Designing a nanobody against a Dermacoccus LuxR family regulator

The nanobody studied here covers a largely helical surface of a LuxR family transcriptional regulator from Dermacoccus. Hydrophobic and polar side chains share this patch with a short loop.

Target sequence: MVDQARVGGPQGPAAESVLDTLTPREHEVFSHIAEGLTNRGIAKRLVVTEGAVEKHVQRIFTKLDLHTVGDEHRRVAAVLTFLRSS

Starting nanobody: EVQLVESGGGLVQPGGSLRLSCAASGRTDGLNVAGWYRQAPGKGRELVAGISGNGALTGYADSVKGRFTISRDNAKNTLYLQMNSLRPEDTAVYYCAFGGITLRPGSPKYRDYWGQGTLVTVSS

The predicted pose of the binder on its target:
């Protein structure tokens, strides 16, 4: 637990703390959202139902506290959350 | 490591057009979602436009919808922003960014890379 004088490491702690709330399945779904797959595409890739995919997507958005005013491209906004510098 | 180089900025009159480019080089495998951000003097950085890894999904800030178009050429690892009908309030430093998610047994890795920015000035 000791906080040593660290030279700047490559990964930041804030991004890891938010991502720690995702389950392994949620990480898989999030990666496919970033790729641009639809629920149908994700379901086919993971061999699950579209309903299961939608459930994961909703949980991911909730965990990342993502709010969008137009829903048609909110998936892109969700992944771009981690491209912000502040 | 990945290097991002923006180009295409400059001075343009209101109503004019510019096309920004962002070329990614280095270890670019796994780069995925991408976007353009801007920061005007004295303001925070804001998302302008984003695009999914395969290019199929895009999103825009309300202030630029209908005027700006994001696109990508994955064969060249290059991101573009076509800016039309420019207004003085579009004056800012524009930054490109790429992100990626690498799934590995045990622990996923998340990466993001940013360019140094290109200045766009819209003034008569």
């Amino acid at each position: 637990m000791v906080d040593q004088a660290r030279v700047g490491g490559p990964q930041g702690p804030a991004a890891e703390s938010v991502l720690d709330t995702l389950t392994p399945r949620e990480h898989e779904v999030f990666s496919h959202i970033a790729e641009g797959l639809t629920n149908r595409g994700i379901a086919k890739r993971l061999v699950v139902t579209e309903g299961a995919v939608e459930k994961h997507v909703q949980r991911i958005f909730t965990k990342l506290d993502l709010h969008t005013v137009g829903d048609e491209h909110r998936r892109v906004a969700a992944v771009l959350t981690f491209l912000r510098s502040s | 490591e990945v290097q991002l180089v923006e180009s295409g900025g400059g001075l343009v009159q209101p109503g004019g057009s510019l096309r920004l480019s962002c070329a990614a080089s280095g270890r670019t495998d796994g780069l995925n979602v991408a976007g353009w951000y801007r920061q005007a003097p004295g303001k925070g950085r804001e998302l302008v436009a984003g695009i999914s890894g395969n290019g199929a999904l895009t999103g825009y800030a309300d202030s630029v919808k209908g005027r700006f178009t994001i696109s990508r050429d994955n064969a060249k690892n290059t991101l573009y922003l076509q800016m039309n009908s420019l207004r003085p309030e579009d004056t800012a430093v524009y930054y490109c960014a790429f992100g990626g998610i690498t799934l590995r047994p045990g622990s996923p890795k998340y990466r993001d890379y940013w360019g140094q920015g290109t200045l766009v000035t819209v003034s008569s």

Residues are numbered sequentially along each chain, not by an antibody scheme. All structures and outcomes are computed, so each verdict on binding is a prediction, not a measurement. Mutations are always in the binder, and each design is built on and compared with the current lead, initially the starting nanobody.

What does G50N+G53I do in CDR2?

Prediction: The design ranks far lower. Binder Gly50 originally grazes target Leu80, and Gly53 forms a backbone hydrogen bond with target Ala34. The variant cannot be placed reliably. Either larger side chain may crowd this close approach.

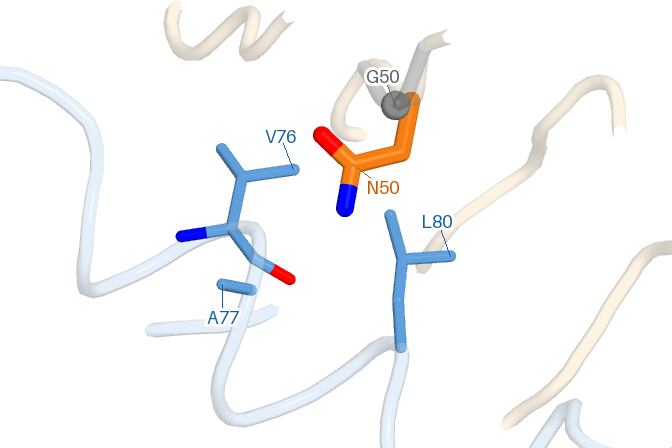
G50N overlaid on the earlier pose near target Val76, Ala77 and Leu80, with the old residue gray, the new orange and the target blue. Dashes in these pictures mark polar contacts in a single prediction; the text goes by what most predictions agree on, which may be fewer bonds.

How does Y110H fare in CDR3?

Prediction: It ranks lower. Binder Tyr110 lies against target Leu19, His27 and Phe30 and hydrogen-bonds to His27. Histidine keeps only Leu19 and picks up Ser86, suggesting that the smaller, more polar ring fills the site poorly.

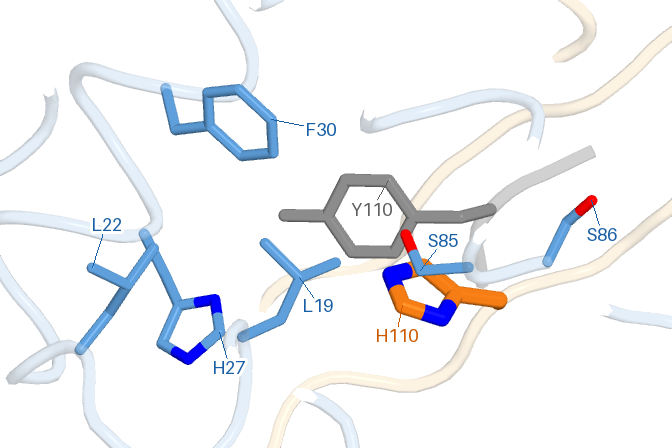
Y110H with target Leu19, His27, Phe30 and Ser86.

What about I51K in CDR2?

Prediction: Binding is predicted to weaken. Either side chain only brushes target Leu80. Binder Asn32 and Tyr37 gain hydrogen bonds, while Asn32 loses packing on target Ala34. These contacts do not clearly explain the drop, and lysine may disturb the nanobody's own core.

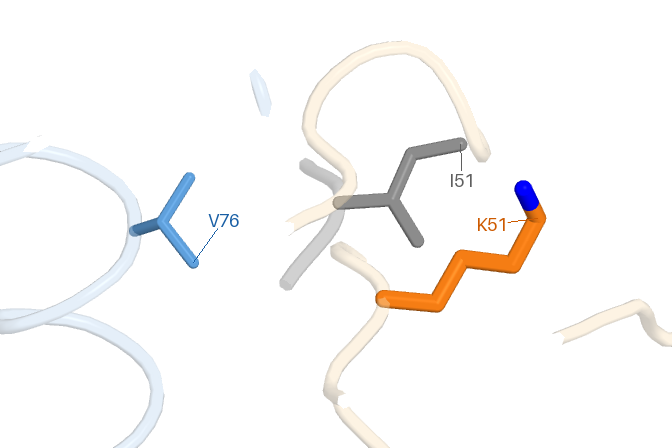
I51K near target Val76.

What happens with I51N+S52L?

Prediction: This pair ranks much lower. Binder position 51 stays peripheral, while Leu52 presses against target Ile33, Ala34, Val76 and Val79, where serine made only glancing contact. The binder shifts, and its Asn54 loses its hydrogen bonds to target Glu35. Added bulk may displace the loop, though the mutations are not tested separately.

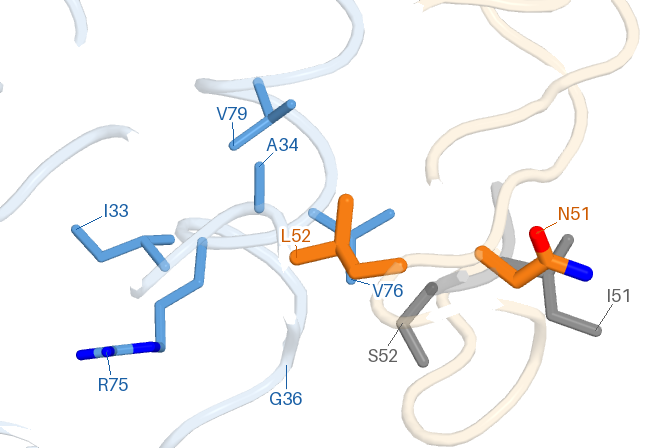
I51N+S52L near target Ile33, Ala34, Val76 and Val79, with the old binder overlaid on the new pose.

How does I101V+D112V affect CDR3?

Prediction: The pair is predicted to be tolerated, ranking about level, and is not kept. Binder Val101 retains isoleucine's contact with target Ser31 and adds Phe82. Position 112 touches the target only lightly with either residue. The pose moves, bringing binder Tyr113 against target Arg6.

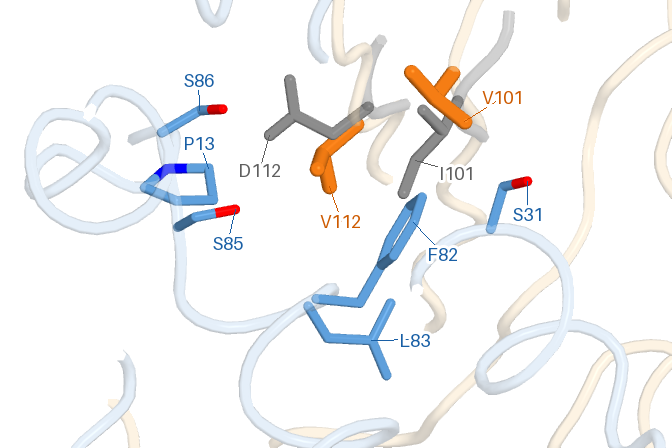
I101V+D112V near target Ser31, Phe82 and Ser86, with the old binder overlaid on the new pose.

What follows from N54G+G59Y in CDR2?

Prediction: It is predicted to be very damaging. Binder Gly54 keeps the backbone-to-backbone bond with target Glu35 but loses asparagine's additional hydrogen bond and its packing on Glu35 and Gly36. Position 59, previously without steady contact, reaches target Ala77 as tyrosine, and the pose shifts. Either change could be responsible.

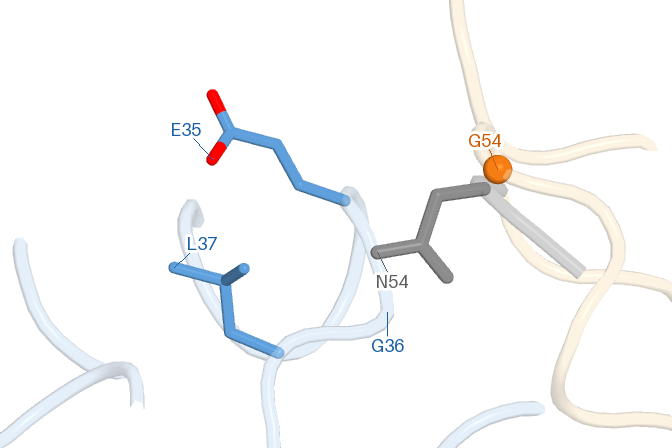
N54G beside target Glu35, Gly36 and Leu37.

What does V33A do in CDR1?

Prediction: It is predicted to strengthen binding and becomes the current lead. Binder Val33 touches target Ala34, Val79 and Leu83, whereas alanine keeps only Leu83. Binder Asn32 gains packing on target Phe82, while binder Tyr37 and Ile101 lose contact with target Leu83 and Ser31, respectively. A smaller side chain may let the loop settle more comfortably.

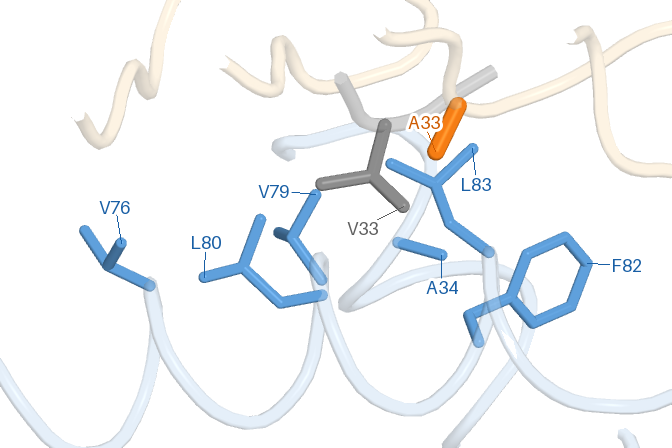
V33A with target Ala34, Val79, Phe82 and Leu83.

How does S52Y+G99I fare?

Prediction: It falls far below the current lead, with no dependable docking arrangement. In the lead, binder Ser52 rests on target Val79, and Gly99 in CDR3 skims target Phe82 and Leu83. One or both sites may lack room for a large side chain.

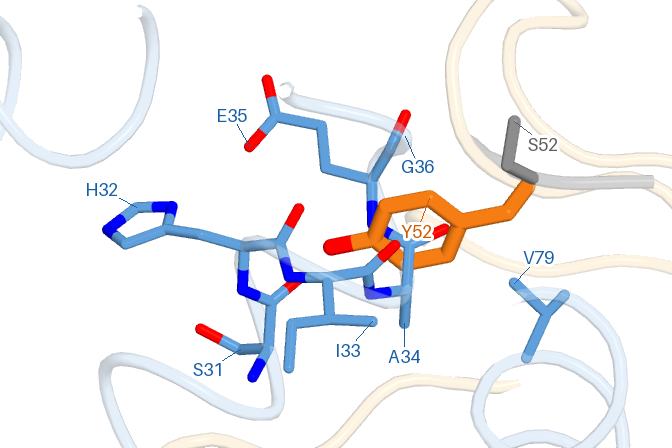
S52Y overlaid on the earlier pose near target Ile33, Ala34 and Val79.

What does Y110H do with V33A in place?

Prediction: The design ranks lower. Binder Tyr110 now contacts target Phe82 as well as Leu19, His27 and Phe30. Histidine leaves them all for Ser85 and Ser86. Its hydrogen bond to Ser85 apparently cannot replace the lost packing and His27 bond.

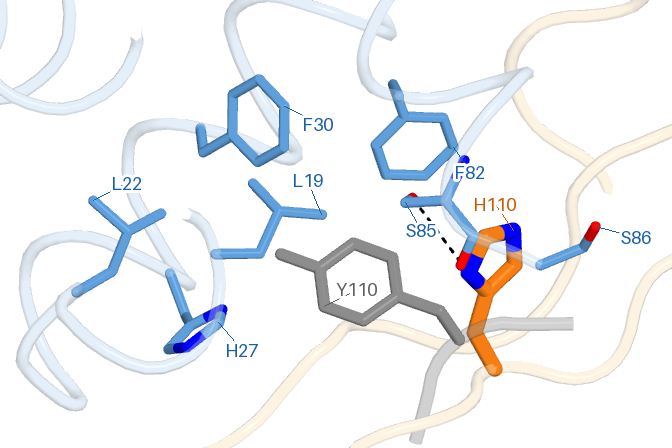
Y110H with target His27, Phe30, Phe82, Ser85 and Ser86.

What is the effect of N32D in CDR1?

Prediction: Binding is predicted to weaken sharply, and the variant's placement is uncertain. Binder Asn32 hydrogen-bonds to the backbone of target Ser31 and Glu35 and nestles against Ala34, Glu35 and Phe82. Aspartate has a similar shape, but its side chain cannot donate a hydrogen bond and may repel Glu35.

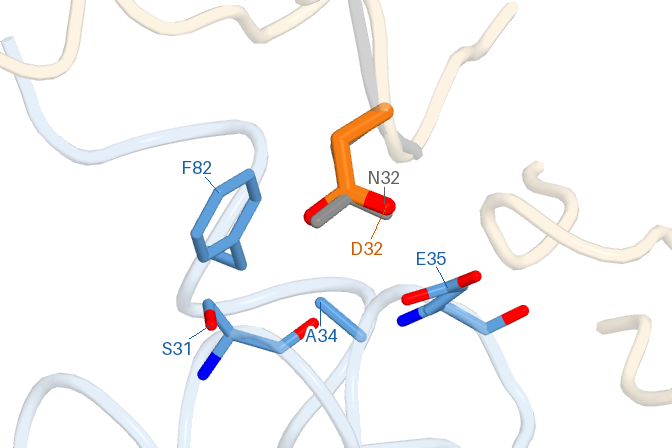
N32D overlaid on the earlier pose near target Ser31, Ala34, Glu35 and Phe82.

And N32T?

Prediction: It is predicted to be tolerated, with little change in rank, and is not adopted. Binder Thr32 keeps the hydrogen bond to the target Glu35 backbone and the Phe82 contact, giving up the rest. A neutral hydrogen-bond donor seems sufficient here.

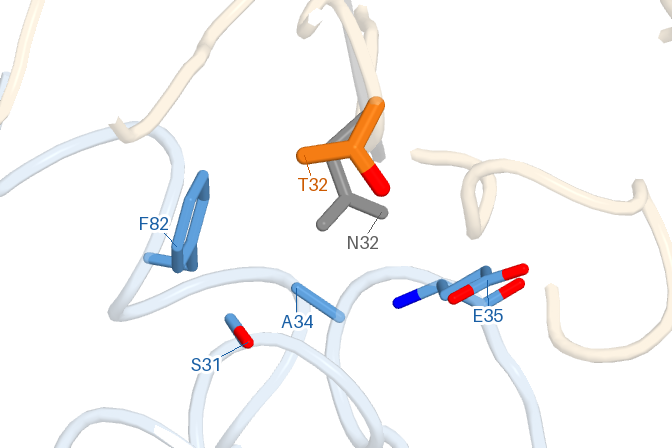
N32T with target Ser31, Ala34, Glu35 and Phe82.

What happens with N54K+P108N?

Prediction: The design ranks far lower and has no trustworthy pose. It replaces both binder Asn54, which bonds to the backbone of target Glu35 and Gly36, and Pro108 in CDR3, which leans on target His27. Lysine may fit the loop poorly, or losing proline may loosen CDR3.

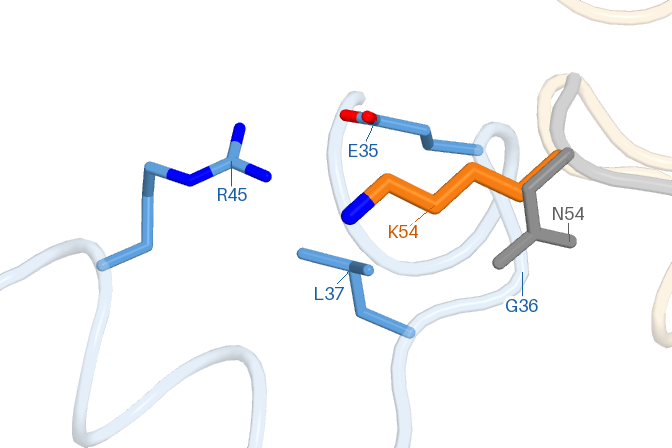
N54K overlaid on the earlier pose near target Glu35, Gly36 and Arg45.

How does S52P+D112N compare?

Prediction: It is predicted to be damaging. Binder Pro52 keeps target Val79 and adds Gly36, while Asn112 keeps target Ser86 and adds a hydrogen bond to the Leu83 backbone. However, binder Leu57 trades target Arg75 and Val79 for Glu72, so proline may be reshaping CDR2.

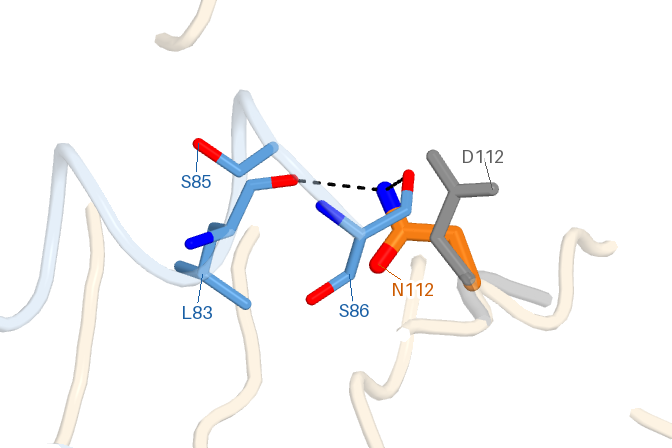
D112N with target Leu83, Ser85 and Ser86.

What about A34M+Y110H?

Prediction: This combination ranks much lower. Binder position 34, in CDR1, only grazes target Leu83 with either residue. His110 loses all of tyrosine's contacts and merely brushes target Ser86. The pose shifts and CDR2 loses contacts too. Since Y110H alone costs less, methionine probably adds to the penalty.

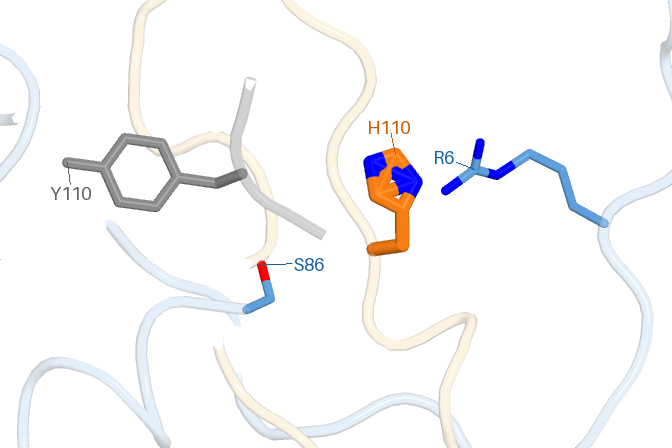
Y110H near target Arg6 and Ser86, with the old binder overlaid on the new pose.

What does Y110I do?

Prediction: It ranks lower. Binder Ile110 preserves packing on target Leu19, Phe30 and Phe82 but loses both the packing and the hydrogen bond at His27. Together with the histidine results, this suggests that the site favors tyrosine's combination of a large ring and a far-reaching hydroxyl.

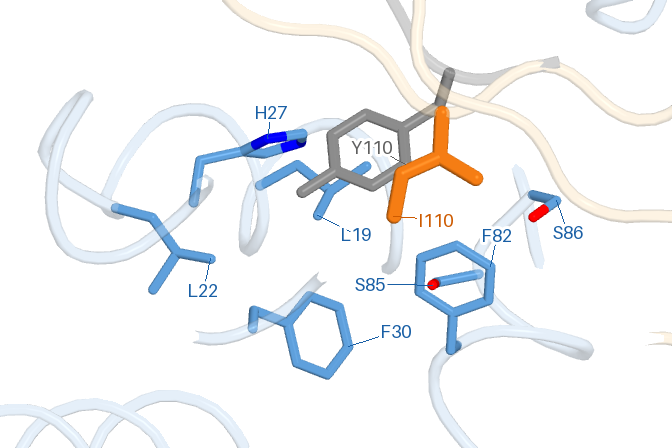
Y110I with target Leu19, His27, Phe30 and Phe82.

How does R111E+D112S fare in CDR3?

Prediction: The pair is predicted to be advantageous and becomes the current lead. Binder Ser112 keeps aspartate's packing on target Ser86 and adds a hydrogen bond to its backbone. Glu111 lightly touches Ser86, where arginine had no steady contact, and binder Ala33 loses target Leu83. The new bond may help, but neither mutation can be credited alone.

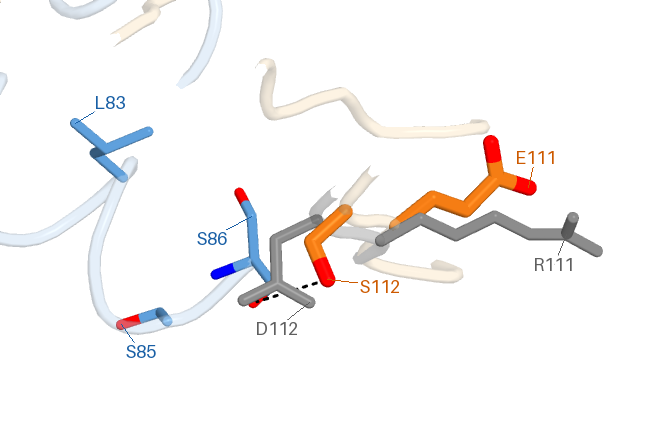
R111E+D112S with target Leu83, Ser85 and Ser86.

What follows from N54H+G59I?

Prediction: A large loss of binding is predicted. Binder His54 retains packing and the backbone-to-backbone bond with target Glu35 but loses asparagine's other hydrogen bonds and the Gly36 contact. Ile59 packs against target Val76 and Leu80, which glycine only skims, and the pose shifts. The lost bonds and the added bulk are both plausible causes.

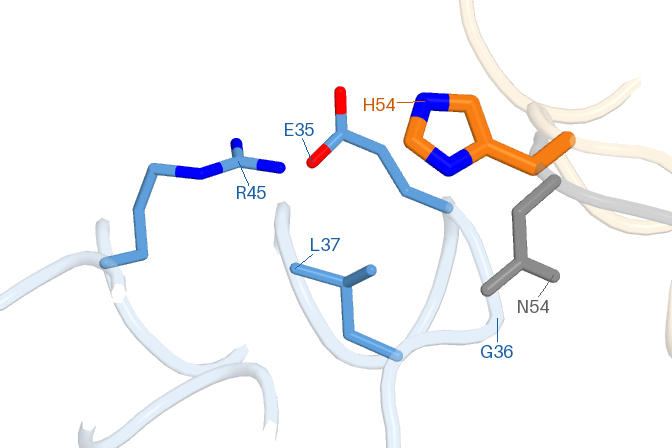
N54H beside target Glu35, Gly36 and Leu37.

What is the effect of G59D+E111D?

Prediction: The design ranks lower. Binder Asp59 forms a salt bridge with target Arg74, while the shorter Asp111 loses its slight contact with target Ser86. The pose shifts, and framework Leu47 leaves target Arg84. The salt bridge apparently does not offset these changes.

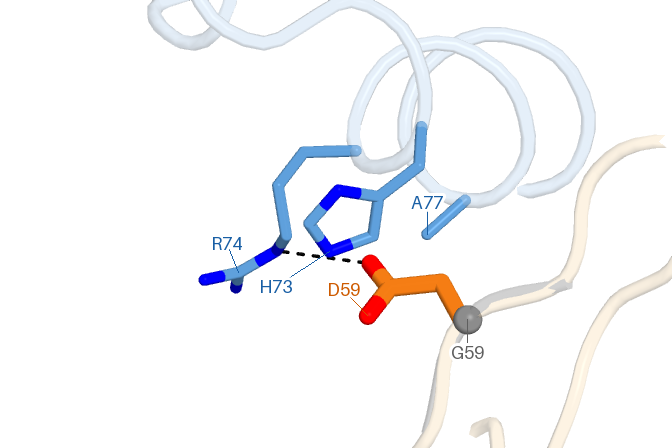
G59D near target His73, Arg74 and Ala77, with the old binder overlaid on the new pose.

The best design overall carries V33A+R111E+D112S. It ranks far above the starting nanobody, and its interface is modelled with confidence.

Final nanobody: EVQLVESGGGLVQPGGSLRLSCAASGRTDGLNAAGWYRQAPGKGRELVAGISGNGALTGYADSVKGRFTISRDNAKNTLYLQMNSLRPEDTAVYYCAFGGITLRPGSPKYESYWGQGTLVTVSS

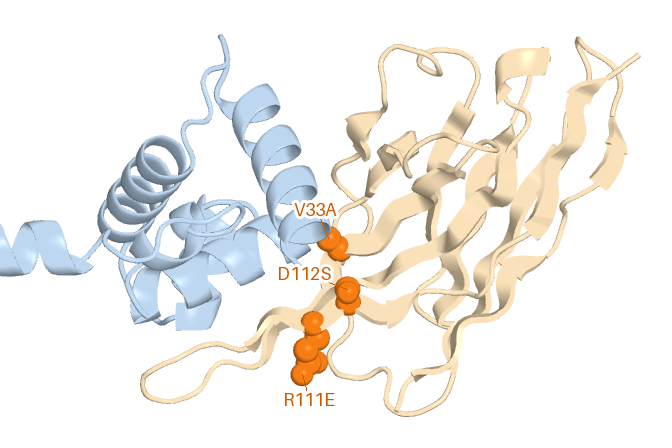
The final complex, with the target pale blue, the binder pale orange and side chains that differ from the start as orange spheres.

The predictions favor neutral hydrogen-bond donors facing the target backbone around Glu35 and Gly36: asparagine or threonine at binder position 32 and asparagine at 54, supported by the backbone of Gly53. They favor tyrosine at 110, spanning target Leu19, His27, Phe30 and Phe82, and alanine over valine at 33. Glu111 and Ser112 are favored as a pair beside target Ser86. Hydrophobic packing completes the modelled interface, with binder Tyr37, Leu47 and Leu57 along the target helix from Arg75 to Arg84, Ile101 on target Phe82, and Leu103 and Pro108 on target His27.

The predictions argue against aspartate at binder position 32, lysine at 51, and histidine or isoleucine at 110. They also discourage enlarging Gly50, Ser52, Gly53, Gly59 or Gly99 and replacing Asn54, although that evidence comes only from paired mutations.